Let's begin with a 75-residue minibinder and its target, a DUF3168 domain-containing protein from Sphingomonadales.

Target sequence: MKASLELQRLVATALAGDAHLVARSIAIFDGPPANARPPYLSIGGDTVVSRGWQGGQGSEHRFTISLWDNRDSLAEAKAILADVERAVLAIPAVRPGLRLIGLRLARGSVRRTTKNWMLGQLEFRTLTVMEN

Starting binder: MEELDRMLDAAGIKDPDTKKLLAETTLIIAEKAGKSIRDAFDIVMLVVPYLEDFEEYSPEEQREDMKELVNVYSQ

Co-folded model of the target and the binder:
């Protein structure tokens, strides 16, 4: 789970530092917020499958970023999700003690909810390799 | 290369051209990252299943993916 924590931090940093997302003034939360009003982004759960070997530890990750948008527009929600995708995929692959391999978007959806809010979800996948 | 060929056979990699590419990739990573051949092989065998259907890729796609992996370990 140490790799999952580092990945969470990298994703949060990438979203908070993206000029397009900053220009939108969109709030970014770690998990679902109790009292937030749309629009906001929520960094969701990470499903981790670990593999270890003599020289290090590898993990496969699937993690989700959710958008709740208060505009009744699929196109507007997709525009925000495109910025999220670009920001996440721009995370540098090599860092001290950690490598990301094959970071990519696995799945995306946008749907209207019962309160006319849009819910967008992006699922990403990557390998992480942490070395001794 | 005969040892890596046997390791790749044991891992279920059947195509001779794919085996050659993966063996070469393993040796490059071992050299570039200062790893034993076994440790470099384990990295390659972590990545190949993750790429899903890697053995069905075109030879060009296989080479590009392995080049990207080498680049990650060359930095």
């Amino acid at each position: 789970m140490k790799a999952s924590l580092e990945l969470q931090r990298l994703v949060a940093t990438a979203l908070a530092g993206d000029a397009h997302l900053v220009a939108r003034s969109i709030a970014i939360f770690d998990g679902p917020p109790a009292n937030a009003r749309p629009p906001y982004l929520s960094i969701g759960g990470d499903t981790v499958v670990s593999r270890g070997w003599q020289g290090g530890q590898g993990s496969e990750h699937r993690f989700t970023i959710s958008l709740w948008d208060n505009r009744d527009s699929l196109a507007e929600a997709k525009a925000i999700l495109a910025d999220v995708e670009r920001a996440v995929l721009a995370i540098p692959a090599v860092r001290p003690g950690l490598r990301l391999i094959g970071l990519r978007l696995a799945r995306g959806s946008v749907r209207r909810t019962t309160k006319n809010w849009m819910l967008g979800q992006l699922e990403f996948r990557t390998l992480t390799v942490m070395e001794n | 290369m005969e040892e890596l060929d046997r390791m790749l056979d044991a891992a279920g990699i059947k195509d001779p051209d794919t085996k050659k590419l993966l063996a070469e990739t393993t040796l490059i990573i071992a050299e570039k990252a200062g790893k034993s051949i076994r440790d470099a092989f384990d990295i390659v065998m972590l990545v190949v299943p993750y790429l899903e259907d890697f053995e069905e890729y075109s030879p060009e796609e296989q080479r590009e993916d392995m080049k990207e992996l080498v680049n990650v370990y060359s930095q």

Every structure here is computed, and every binding outcome is inferred from those structures, with nothing measured.

The binder lies across the target's strands. From its third helix, Asp42 and Ile43 meet target Trp53, Leu46 and Val47 cover target Leu127, and Tyr50 reaches target Arg125 and its neighbours. From the fourth helix, Leu69 touches target Ile101, while Val72 and Tyr73 rest against target Arg99. Two binder loop residues, Lys35 and Glu52, add salt bridges. This design is our current lead, and every edit is made on the binder.

## Trial 1: position 51

We start with p.Leu51Phe, at a loop residue that only grazes target Arg104. In the prediction, the complex seems just as tightly bound. The ring settles against target Gly102 and Arg104, but binder Leu46 loses touch with target Leu127, so gains and losses may cancel. The current lead stays.

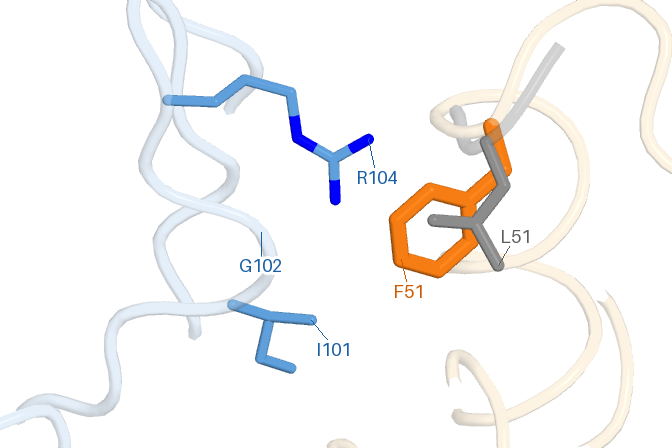
p.Leu51Phe near target Ile101, Gly102 and Arg104, with the old side chain gray, the new one orange and target residues blue. The close-ups each come from a single predicted structure, whose polar contacts are dashed; the description keeps to bonds found in a majority of the models.

## Trial 2: position 72

Next is p.Val72Arg. The valine rests against target Arg99 and hydrogen-bonds to it through its own backbone. For this variant, the interface is predicted to bind far worse, and we drop it. No reliable pose emerges, but a long, positive side chain plausibly fits poorly beside another arginine.

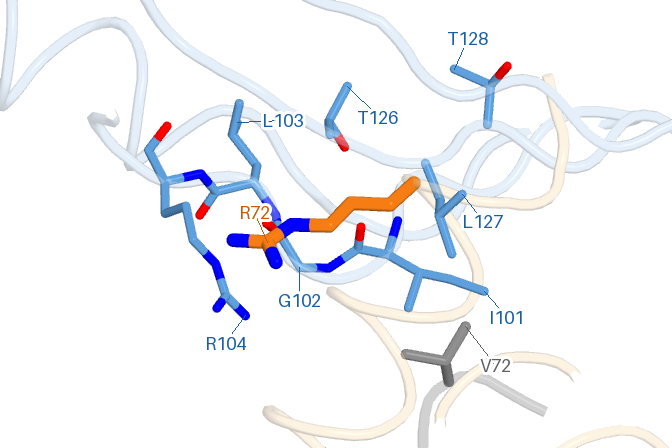
p.Val72Arg laid onto the earlier pose, with target Ile101, Gly102 and Leu127.

## Trial 3: positions 47, 49 and 50

Here we combine p.Val47Tyr, p.Pro49Gln and p.Tyr50Trp. Val47 touches target Ile101 and Leu127, and Pro49 brushes target Arg51. Tyr50 lies against target Glu60, Gly102, Arg125, Thr126 and Leu127, hydrogen-bonding to the target backbone. So edited, the binder is expected to bind just as strongly, leaving the current lead in place.

Tyr47 keeps the valine's partners, while Gln49 finds none. Trp50 keeps the packing and adds target Arg104, but the tyrosine's hydrogen bonds and binder Glu52's salt bridge disappear. Broad aromatic contact may compensate.

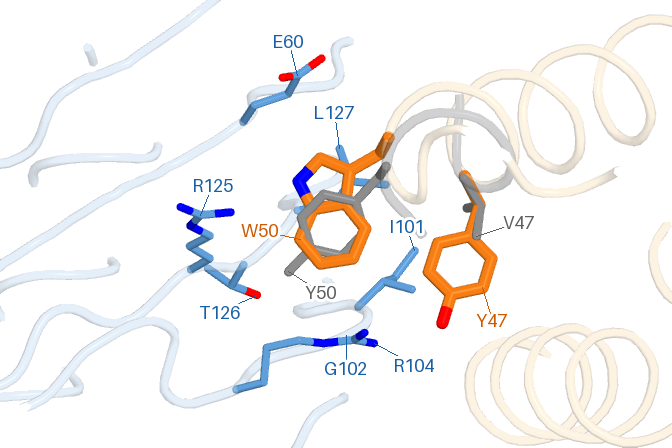
p.Tyr50Trp and p.Val47Tyr with target Ile101, Arg104, Arg125 and Leu127.

## Trial 4: positions 72, 73 and 75

Now take p.Val72Leu, p.Tyr73Asn and p.Gln75Asp. Val72 and Tyr73 contact target Arg99, Tyr73 also hydrogen-bonds to target Glu131, and Gln75 touches target Val94. The computed verdict is a binder likely much looser than the current lead, so we discard it. The model cannot place it with confidence. Nonpolar packing may have suffered, though we cannot single out an edit.

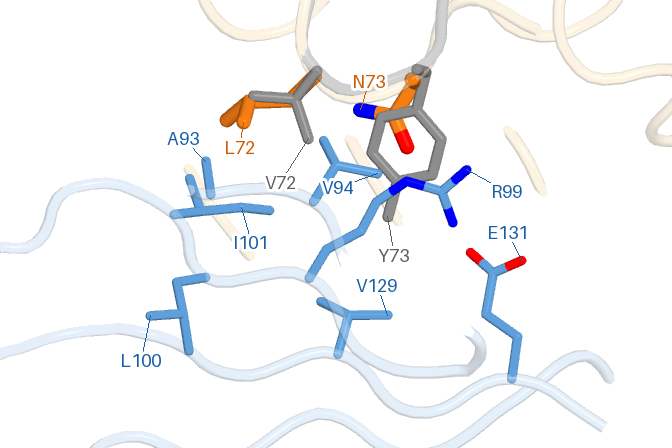
p.Val72Leu and p.Tyr73Asn laid onto the earlier pose, near target Arg99, Ile101 and Glu131.

## Trial 5: position 35

The edit p.Lys35Arg changes the loop residue that forms a salt bridge with target Glu131. No effect on affinity is expected, and the lysine stays. Arginine preserves the bridge but also comes close to the like charge of target Arg99, which may offset any advantage.

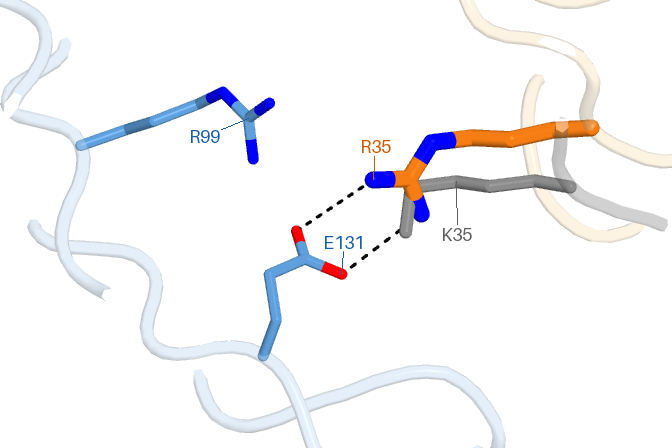
p.Lys35Arg with target Arg99 and Glu131.

## Trial 6: position 50

With p.Tyr50Leu, we replace the ring that spans target Glu60, Gly102 and Arg125 through Leu127. The modelled complex seems more loosely bound, so we keep tyrosine. There is no trustworthy pose to inspect. Since the tryptophan variant held level, leucine may lack the reach and flat surface this site favors.

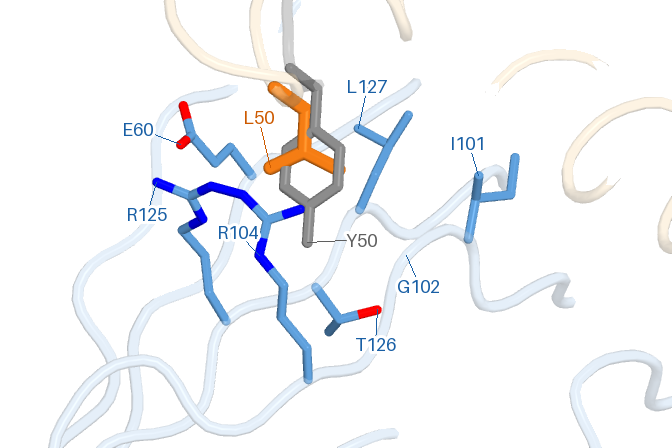
p.Tyr50Leu with target Glu60, Gly102, Arg125 and Leu127.

## Trial 7: positions 72 and 73

We pair p.Val72Ala with p.Tyr73Phe. Both original residues touch target Arg99, and the tyrosine hydrogen-bonds to target Glu131. This interface is predicted to bind worse, and neither edit is kept. The pose is uncertain. Alanine offers less packing surface and phenylalanine lacks the hydroxyl, so either could contribute.

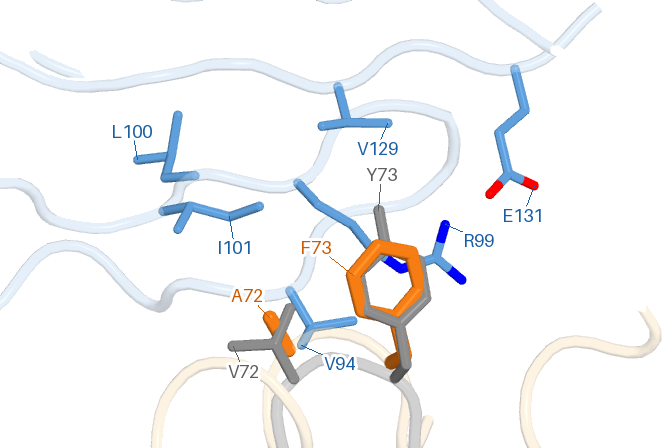
p.Val72Ala and p.Tyr73Phe with target Arg99, Ile101 and Glu131.

## Trial 8: position 46

Consider p.Leu46Phe, in the third helix, where leucine touches target Arg51 and Leu127. With this edit, the binder is predicted to bind more strongly, and it becomes the current lead.

Phe46 reaches target Trp53, Gly58, Ser59, Leu127 and Val129. Binder Asp39 gains a hydrogen bond to the backbone of target Gly55, while binder Tyr50 picks up target Arg104 and loses a backbone hydrogen bond to target Arg125. The larger ring probably fills space that leucine left open, helped by the small glycine and serine beside it.

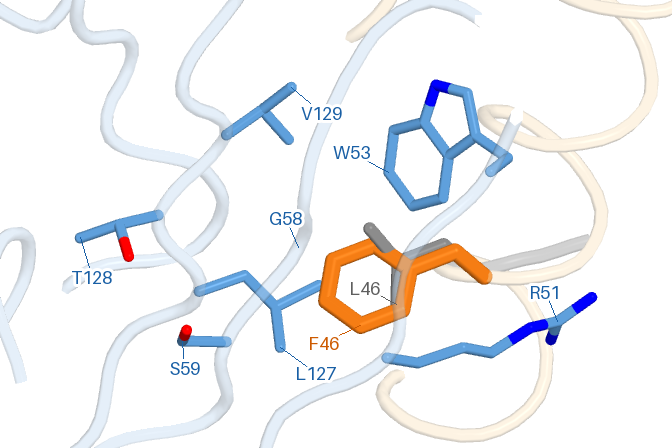
p.Leu46Phe with target Trp53, Gly58, Ser59, Leu127 and Val129.

## Trial 9: position 52

Now p.Glu52Ser changes the loop glutamate that pairs with target Arg125. The prediction is a binder likely looser than the current lead, so we pass on it. Serine makes no lasting target contact. Binder Tyr50 gains a hydrogen bond to target Arg104, but in this setting that apparently does not replace the salt bridge.

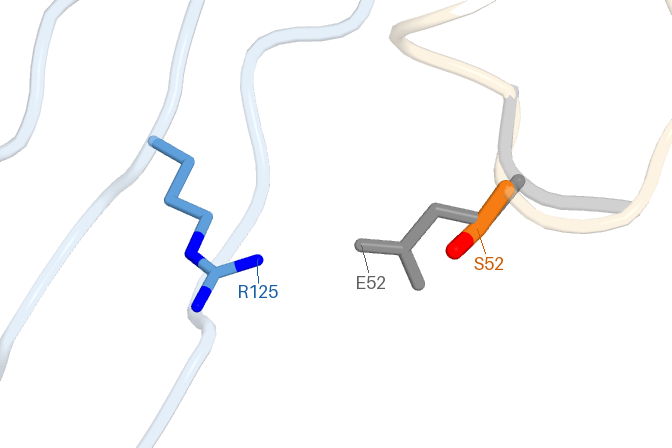
p.Glu52Ser with target Arg125.

## Trial 10: positions 43, 57 and 68

This trial combines p.Ile43Leu, p.Tyr57Asp and p.Glu68Ser. Ile43 leans on target Trp53, and the other two have no stable target partner. The expected effect on affinity is none, and the current lead stands. Leu43 keeps target Trp53 and adds Val129, while Asp57 and Ser68 remain uninvolved. Swapping similar hydrophobic side chains probably changes the fit little.

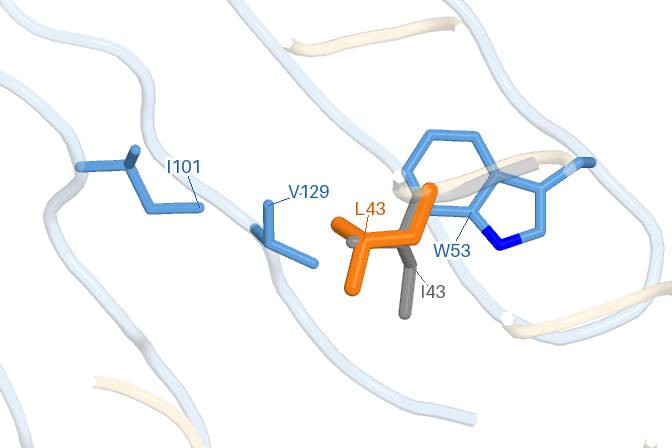
p.Ile43Leu with target Trp53, Ile101 and Val129.

## Trial 11: positions 53 and 73

Next come p.Asp53Gly and p.Tyr73Met. Binder Asp53 sits in a loop without sustained target contact, while Tyr73 lies against target Arg99. The computed complex seems more tightly bound, and both edits enter the current lead.

Met73 still touches target Arg99, and Gly53 stays clear of the target. Elsewhere, binder Asp39 meets target Trp53, binder Tyr50 hydrogen-bonds to target Arg104, and binder Gln75's backbone bonds to target Arg99. Flexible methionine may suit arginine's long carbon chain, or glycine may relax the loop; we cannot separate the two.

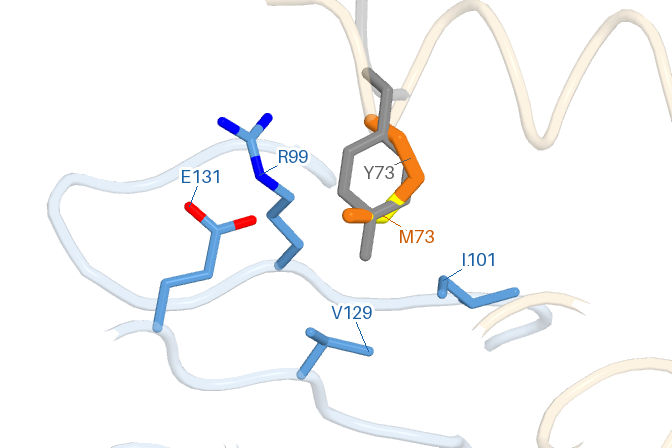
p.Tyr73Met with target Arg99, Ile101, Val129 and Glu131.

## Trial 12: positions 50 and 51

We try p.Tyr50Ala with p.Leu51Phe. Tyr50 holds its broad patch, now including target Arg104, while Leu51 has no persistent partner. The variant's interface is predicted to bind far worse, and we set it aside.

Ala50 is left with target Leu127 and a backbone hydrogen bond to target Arg125. Phe51 merely skims target Ile101, and binder Glu52's salt bridge goes. The neighbouring ring apparently cannot stand in for tyrosine.

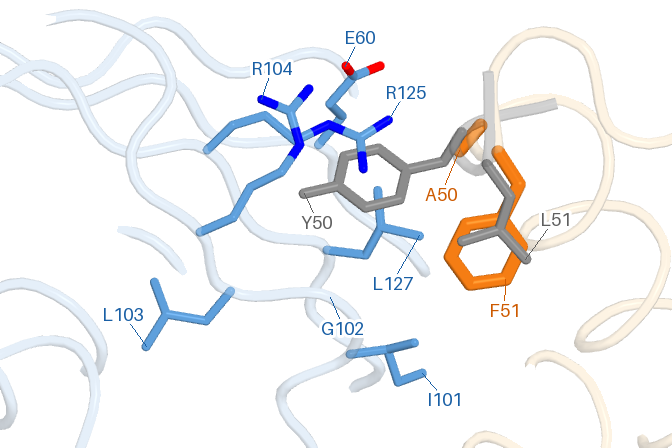
p.Tyr50Ala and p.Leu51Phe with target Ile101, Gly102, Arg125 and Leu127.

## Trial 13: positions 50, 51 and 68

Here p.Tyr50Ala and p.Leu51Phe are joined by p.Glu68Ser. Of the original residues, only Tyr50 holds the target steadily, around Gly102 and Arg125. This binder is expected to bind much less strongly, and the current lead remains.

The pose shifts. Ala50 moves to target Arg51, Phe51 covers target Ile101, Arg125 and Leu127, and Ser68 hydrogen-bonds to the backbone of target Gly102. Binder Lys35 and Asp39 lose their partners. These new contacts seem a poor trade for the original seating.

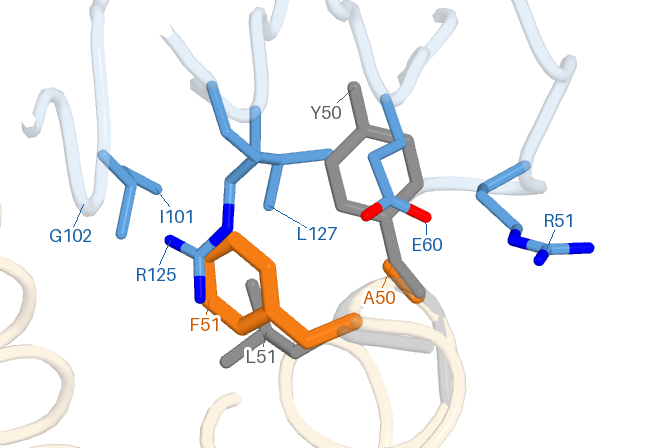
p.Tyr50Ala and p.Leu51Phe, with the old binder laid onto the new pose, near target Arg51, Ile101, Arg125 and Leu127.

## Trial 14: positions 51, 52 and 65

Now we combine p.Leu51Phe, p.Glu52Ser and p.Asp65Leu. Glu52 pairs with target Arg125, while Leu51 and the fourth helix's Asp65 make no regular target contact. The model gives a binder likely tighter than the current lead, and all three edits go forward.

Phe51 lightly brushes target Ile101 and Gly102. Ser52 and Leu65 have no steady partners, and binder Tyr50 no longer lies against target Arg104. The contacts don't explain the gain. Notice that the first two edits, tried singly on earlier designs, gave no improvement, so context may matter.

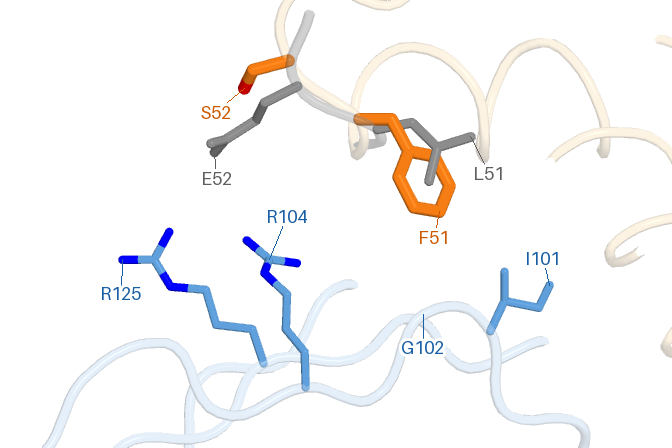
p.Glu52Ser and p.Leu51Phe with target Ile101, Gly102, Arg104 and Arg125.

## Trial 15: positions 9, 50 and 68

Take p.Asp9Ser, p.Tyr50Ala and p.Glu68Ser. Asp9, in the first helix, and Glu68 have no fixed target partners, while Tyr50 bonds to the backbone of target Gly102, Arg125 and Thr126. The predicted effect on affinity is strongly detrimental, so nothing is kept. Neither serine engages the target, and Ala50 touches only target Leu127, making the missing ring the likeliest cause.

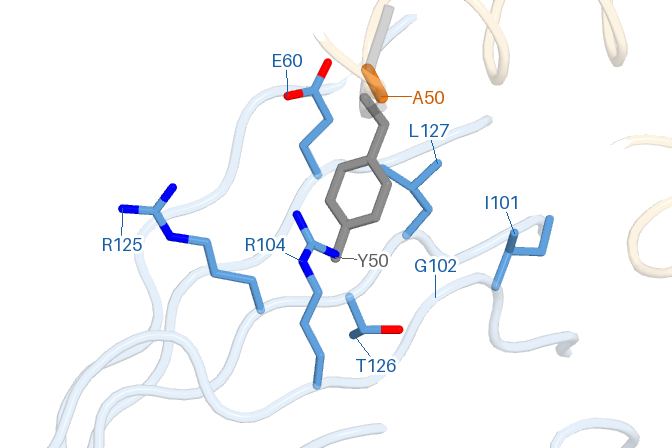
p.Tyr50Ala with target Glu60, Gly102, Arg125 and Leu127.

## Trial 16: position 50

Here p.Tyr50Ala comes alone, at the residue spanning target Glu60, Gly102 and Arg125 through Leu127. The modelled complex seems far more loosely bound, and tyrosine stays. Alanine retains only target Leu127. Binder Met45, Phe51 and Glu68 pick up contacts, yet these apparently cannot replace the ring's packing and hydrogen bonds. This edit is therefore enough by itself to cause a large predicted loss.

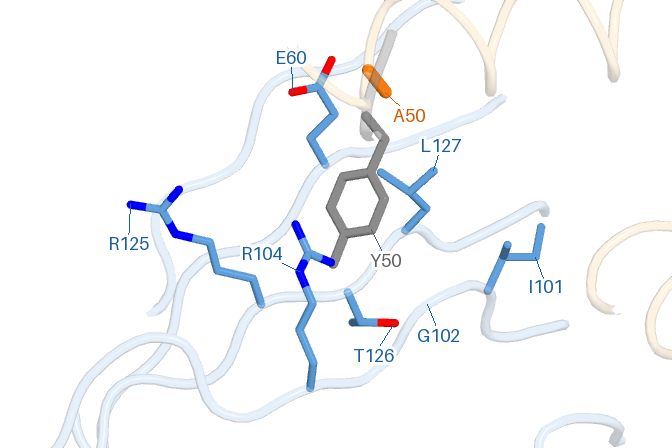
p.Tyr50Ala alone, with target Glu60, Gly102, Arg125, Thr126 and Leu127.

## What this target wants

The best design comes from trial 14 and carries p.Leu46Phe, p.Leu51Phe, p.Glu52Ser, p.Asp53Gly, p.Asp65Leu and p.Tyr73Met. It is predicted to bind far better than the start, with a confidently modelled interface.

Final binder: MEELDRMLDAAGIKDPDTKKLLAETTLIIAEKAGKSIRDAFDIVMFVVPYFSGFEEYSPEEQRELMKELVNVMSQ

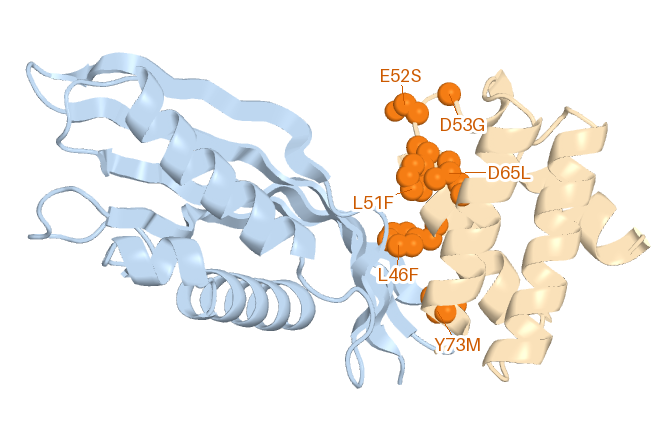
The whole final complex, with the target pale blue, the binder pale orange and the side chains that differ from the start as orange spheres.

Above all, the predictions favor two aromatic residues on the binder's third helix. Phe46 covers the patch around target Trp53, Leu127 and Val129. Tyr50 lies between target Gly102 and Arg125 and hydrogen-bonds to the backbone, although tryptophan is tolerated in one combination. Hydrophobic side chains at binder positions 43, 47 and 69 support them against target Trp53, Leu127 and Ile101.

Beside target Arg99, the models favor keeping binder Val72, and they accept methionine at 73. Lysine or arginine at binder position 35 serves equally against target Glu131. Binder Glu52's salt bridge appears useful in one setting and dispensable in another, so the loop edits are best judged in combination.

The predictions argue against alanine or leucine at binder position 50 and arginine at 72, and every variant replacing Val72 fares worse. They favor keeping these established contacts over collecting new ones around the edges.